# Fitting a nanobody to an IclR family regulator

The site on this IclR family transcriptional regulator from Actinomycetes poses a problem of mixed chemistry. Hydrophobic side chains from a helix and neighbouring strands lie among arginines, histidines and threonines, so a binder must cover greasy surface while accommodating charges and hydrogen-bonding groups. Every structure and binding outcome here is computed, with nothing measured.

Target sequence: MHFARRDDAYVLYLASREARDTVRVVSRVGRRLPAHLTALGQALLAELTTAEVDAILPAELTALTPHTVTDRTALHAELARTRDRGWALEREQGTPGVSCLSAPVHYRIPATDAISCSMPVASASEQEVARVAKAVVSHTTALASTLRRHGIR

Starting nanobody: QVQLQESGGGLVQAGGSLRLSCAASGSISSNNMMGWYRQAPGKEREFVATILTSGTTAYADSVKGRFTISRDNAKNTVYLQMNSLKPEDTAVYYCAVIDLDPLTNEPIGPYWGQGTQVTVSS

Numbering is sequential along each chain, rather than following an antibody scheme. At the start, the binder's CDR1, CDR2 and framework meet the helix around target T146, R149 and H150, while CDR3 reaches target R5, L14, Y107 and R108. Each design makes one or two swaps in the incumbent, the best binder so far.

## 1. N105->Q

Swapping N105->Q in CDR3 lowers predicted binding. The asparagine only grazes target I152, and with glutamine the model cannot place the binder reliably. The amide is preserved and just one methylene added, so the loop may be sensitive to side-chain length here. The starting design remains the incumbent.

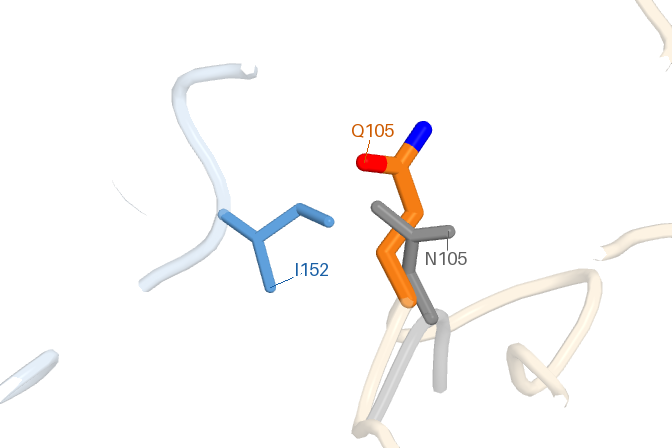
N105->Q beside target I152, with the old side chain gray, the new one orange and target residues blue. Throughout, dashed lines are the polar contacts of just the one model drawn; some don't hold up in repeat predictions, and the text doesn't count them.

## 2. G109->I and P110->L

Together, the CDR3 swaps G109->I and P110->L are expected to weaken binding greatly. G109 lies lightly against target F3, A15 and L143, and P110 packs against that same leucine. The variant has no dependable pose. Replacing glycine and proline could distort the backbone or crowd the surface, but the two effects cannot be separated. Both swaps are dropped.

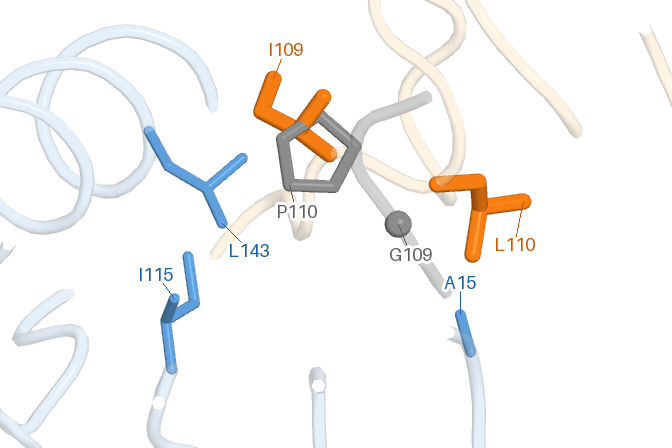
G109->I and P110->L laid onto the earlier pose, near target A15, I115 and L143.

## 3. I51->E and A58->V

With I51->E and A58->V in CDR2, predicted affinity is far lower than the incumbent's. I51 skims target H150, while A58 nestles against target R149 and H150. No convincing complex emerges afterwards. Glutamate may disturb a position that usually faces a nanobody's core, or valine may be too wide for the helix surface. Neither is kept.

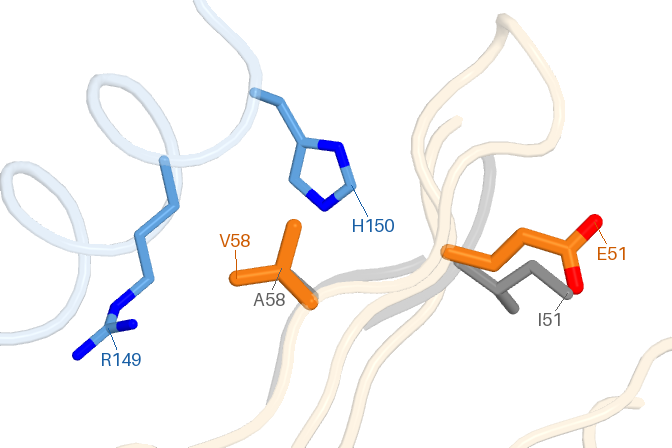
I51->E and A58->V laid onto the earlier pose, beside target R149 and H150.

## 4. G109->A

For G109->A, the model expects binding to hold about level. Alanine retains only glycine's faint contact with target A15. Binder P107 and P110 gain packing against target F3, while binder A58 loses it against target R149. A methyl group seems to fit without any net benefit, so the incumbent keeps glycine.

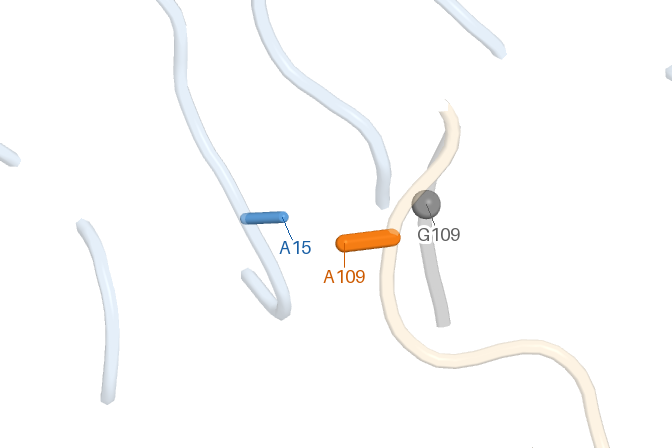
G109->A next to target A15.

## 5. I108->L

With I108->L introduced in CDR3, predicted affinity rises. Isoleucine packs against target L14, whereas leucine brushes target F3, L14 and A15. The prolines again gain target F3 and binder A58 again loses target R149, but this time binder I98 also reaches target T146. Moving the branch away from the backbone may let the whole loop settle better. This design becomes the incumbent.

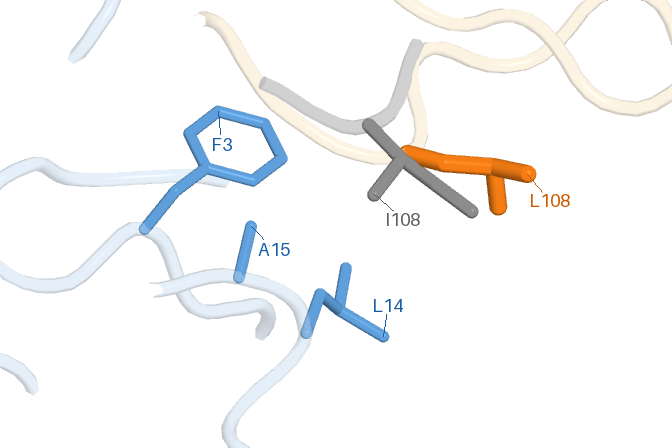
I108->L among target F3, L14 and A15.

## 6. L52->D

The thing to know about L52->D in CDR2 is that it sharply weakens the modelled interaction. Leucine rests against target H150, and the aspartate variant cannot be positioned with confidence. A short carboxylate probably pays heavily for shedding water beside the histidine ring. The incumbent stands.

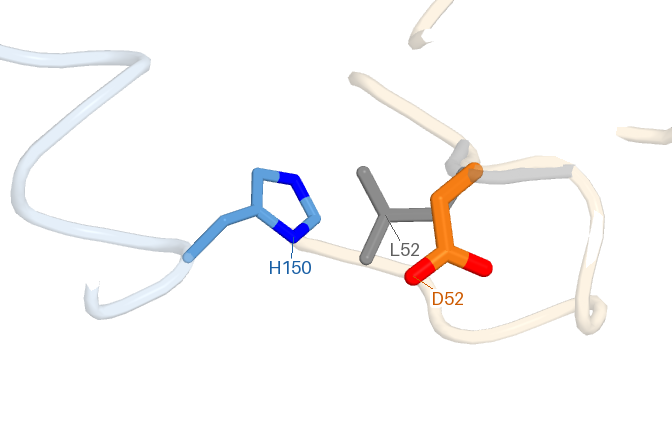
L52->D laid onto the earlier pose, beside target H150.

## 7. N105->I

N105->I brings a large decrease in predicted binding. Asparagine's slight contact with target I152 gives way to an uncertain pose, even though isoleucine could in principle pair with that hydrophobic neighbour. Since glutamine also fares poorly, the loop may need asparagine's compact, polar shape. N105 stays.

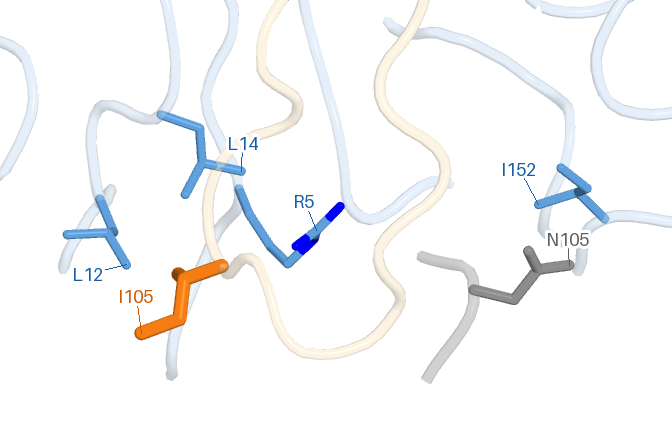
N105->I laid onto the earlier pose, near target R5, L12, L14 and I152.

## 8. P107->R

P107->R in CDR3 is expected to weaken binding severely. The proline packs against target F3, Y107 and L147, and its backbone hydrogen-bonds to target R5. With arginine, no reliable arrangement is found. A long, charged chain is likely a poor substitute for a rigid ring in this hydrophobic niche, and proline is retained.

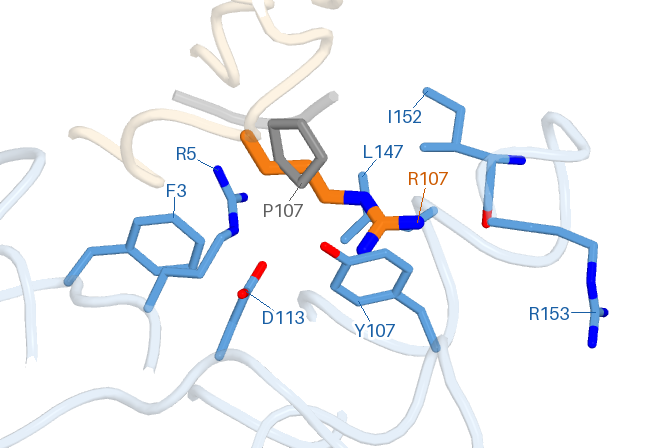
P107->R laid onto the earlier pose, with target F3, R5, Y107, D113, L147, I152 and R153.

## 9. T56->N

The variant with T56->N in CDR2 has higher predicted affinity than the incumbent. Threonine and asparagine both make only marginal contact with target H150, so the contacts do not explain the gain. N56 joins L108 in the new incumbent.

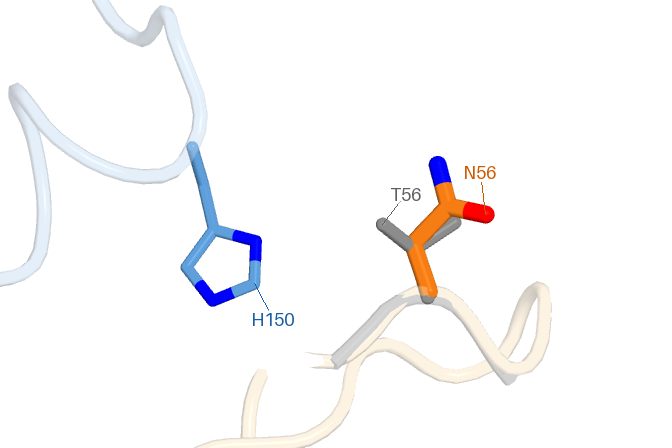
T56->N near target H150.

## 10. N56->S and L108->I

For N56->S with L108->I, the model expects binding to fall steeply. Both positions keep their light contacts, 56 with target H150 and 108 with target F3, L14 and A15. Elsewhere, binder M33 and I98 lose their packing against target T146, and binder R45 approaches the like charge of target R17.

The pair removes both earlier gains, and neither swap can be blamed alone. Nearly unchanged local contacts can evidently accompany shifts across the interface. The incumbent keeps N56 and L108.

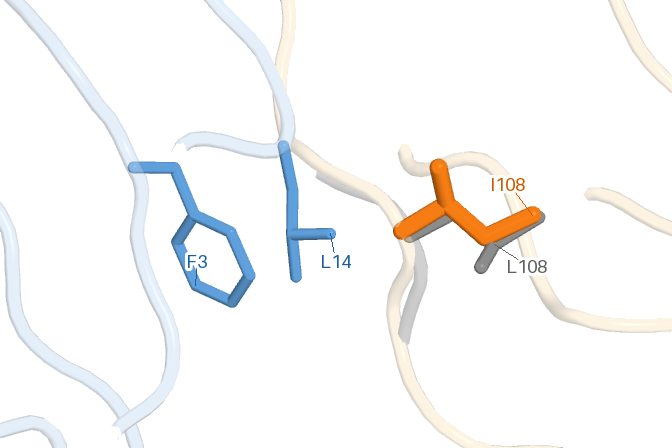
L108->I beside target F3 and L14.

## 11. I98->V and L108->R

With I98->V and L108->R introduced in CDR3, predicted affinity drops a long way. I98 packs against target L143 and T146, and L108 skirts target F3, L14 and A15. The variant lacks a trustworthy pose. Valine may fall short of the helix, or arginine may bring charge onto a nonpolar patch. Both are discarded.

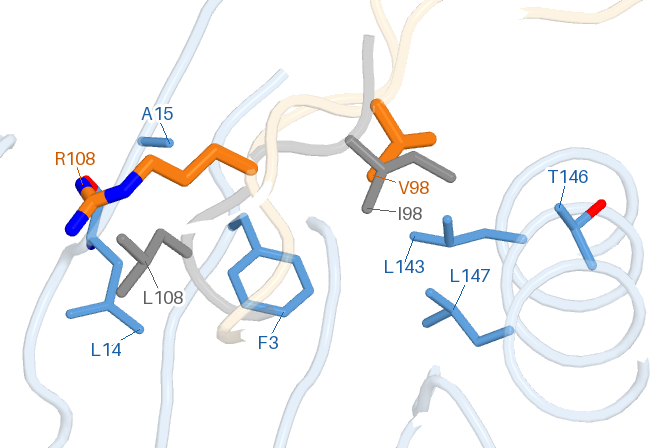
I98->V and L108->R with target F3, L14, A15, L143, T146 and L147.

## 12. E106->R

The thing to know about E106->R in CDR3 is that it strengthens the modelled interaction. Glutamate packs against target R5 and forms a salt bridge with target R108. Arginine packs against both despite their like charge, hydrogen-bonds to target T112 and forms a salt bridge with target D113.

Those new partners apparently outweigh the repulsion and the lost bridge. A long side chain can find an opposite charge even in a mostly positive neighbourhood. R106 is carried forward.

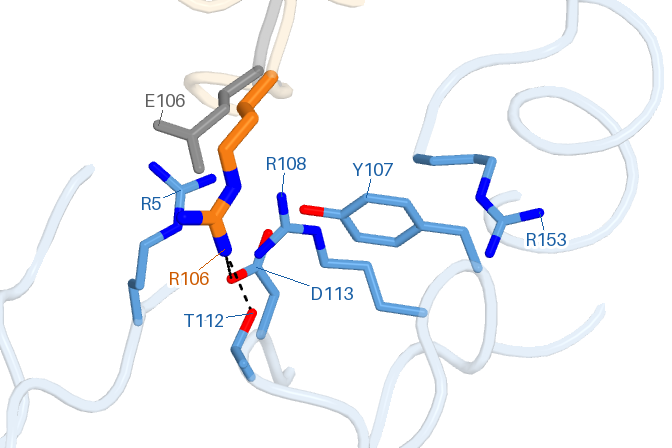
E106->R among target R5, Y107, R108, T112, D113 and R153.

## 13. M33->L and L52->Q

Pairing M33->L in CDR1 with L52->Q in CDR2 increases predicted binding. Methionine packs against target T146 and H150, whereas leucine keeps only H150. At position 52, glutamine touches that histidine more lightly than leucine does. Meanwhile, binder Y37 gains a hydrogen bond to the backbone of target A142, and binder T50 gains packing against target H150.

The pair may let the helix seat more closely, though neither swap can claim the credit. It also suggests that aspartate's problem at 52 is its charge or shape rather than polarity alone. Both swaps enter the incumbent.

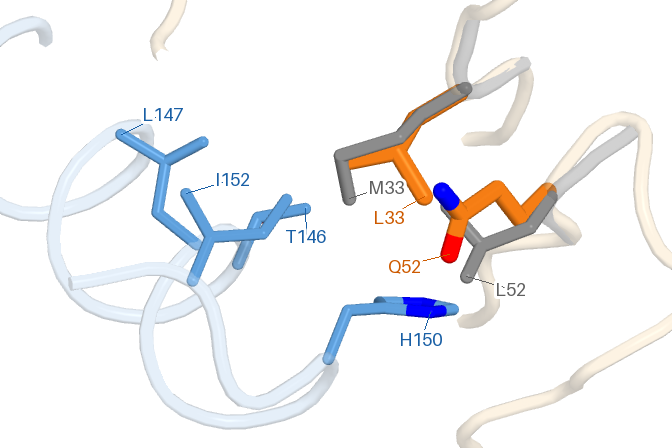
M33->L and L52->Q near target T146, L147, H150 and I152.

## 14. L100->F

L100->F in CDR3 is expected to weaken binding substantially. Phenylalanine keeps leucine's packing against target I152 and adds target L147. Binder P107 also gains target I152, and binder R45 gains a backbone hydrogen bond with target S138. However, binder Y37 loses its bond to the backbone of target A142. The larger ring may nudge the helix out of position, making the extra contacts a poor trade. L100 stays.

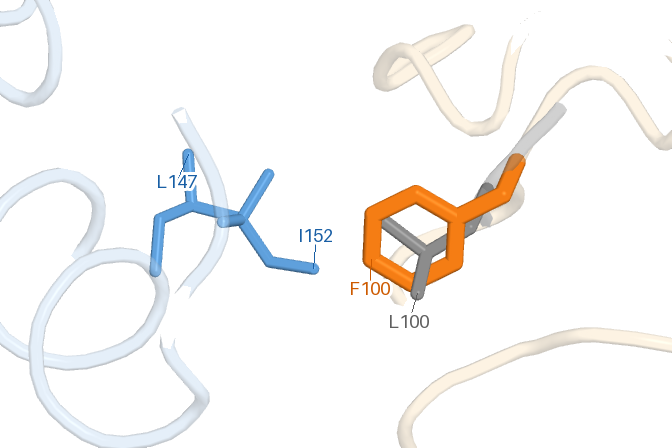
L100->F against target L147 and I152.

## 15. I98->L

With I98->L, predicted affinity is lower than the incumbent's. Isoleucine packs against target L143 and T146, but leucine holds only L143, and binder Y37 again loses its bond to target A142. Isoleucine's particular branching appears to fit this stretch of helix, so the swap is rejected.

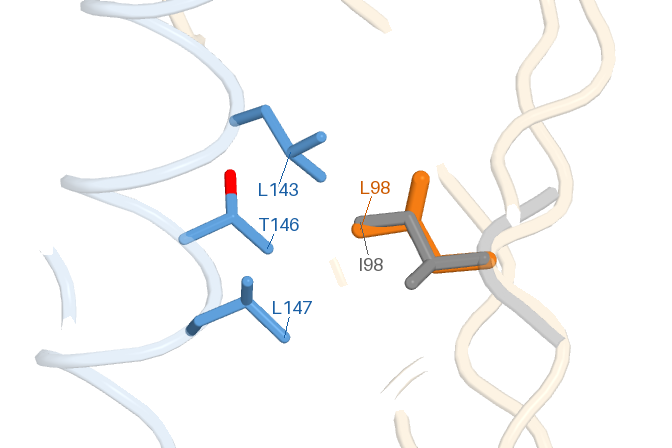
I98->L near target L143, T146 and L147.

## What this target wants from a binder

The best overall is design 13, which carries M33->L, L52->Q, T56->N, E106->R and I108->L. Its modelled interface is confident, and its predicted binding is far better than the starting nanobody's.

Final nanobody: QVQLQESGGGLVQAGGSLRLSCAASGSISSNNLMGWYRQAPGKEREFVATIQTSGNTAYADSVKGRFTISRDNAKNTVYLQMNSLKPEDTAVYYCAVIDLDPLTNRPLGPYWGQGTQVTVSS

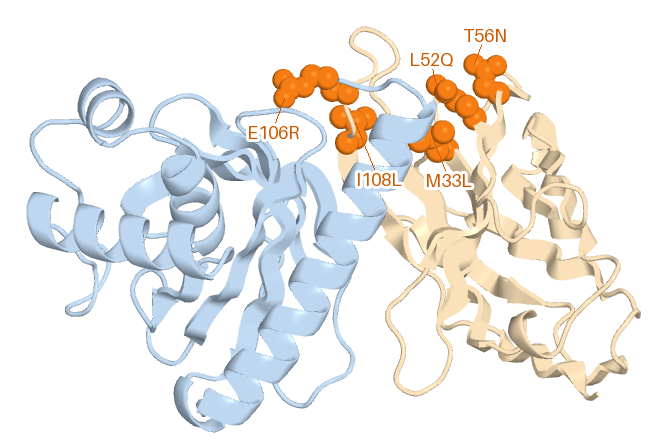
The whole final complex, with the target pale blue, the binder pale orange and side chains that differ from the start as orange spheres.

The predictions favor a close fit along the target helix. Binder Y37 supplies hydrogen bonds to target A142 and T146, while I98 covers target L143 and T146. Binder L33, T50 and a small A58 surround target H150, with T50 also hydrogen-bonding to it. Binder F47 and the Y59 backbone hold target R149, and binder R45 and W112 meet target H139. Neutral amides suit binder positions 56 and 52, the latter tested only alongside L33.

In CDR3, the predictions favor leucines at 100 and 108, asparagine at 105 and glycine or alanine at 109. Prolines at 107 and 110 cover the hydrophobic surface around target F3, and arginine at 106 reaches target T112 and D113.

They argue against aspartate at binder position 52, arginine at 107, phenylalanine at 100, leucine at 98, and glutamine or isoleucine at 105. Above all, they favor side chains that preserve the fit around target A142 and T146 over those that merely add contacts.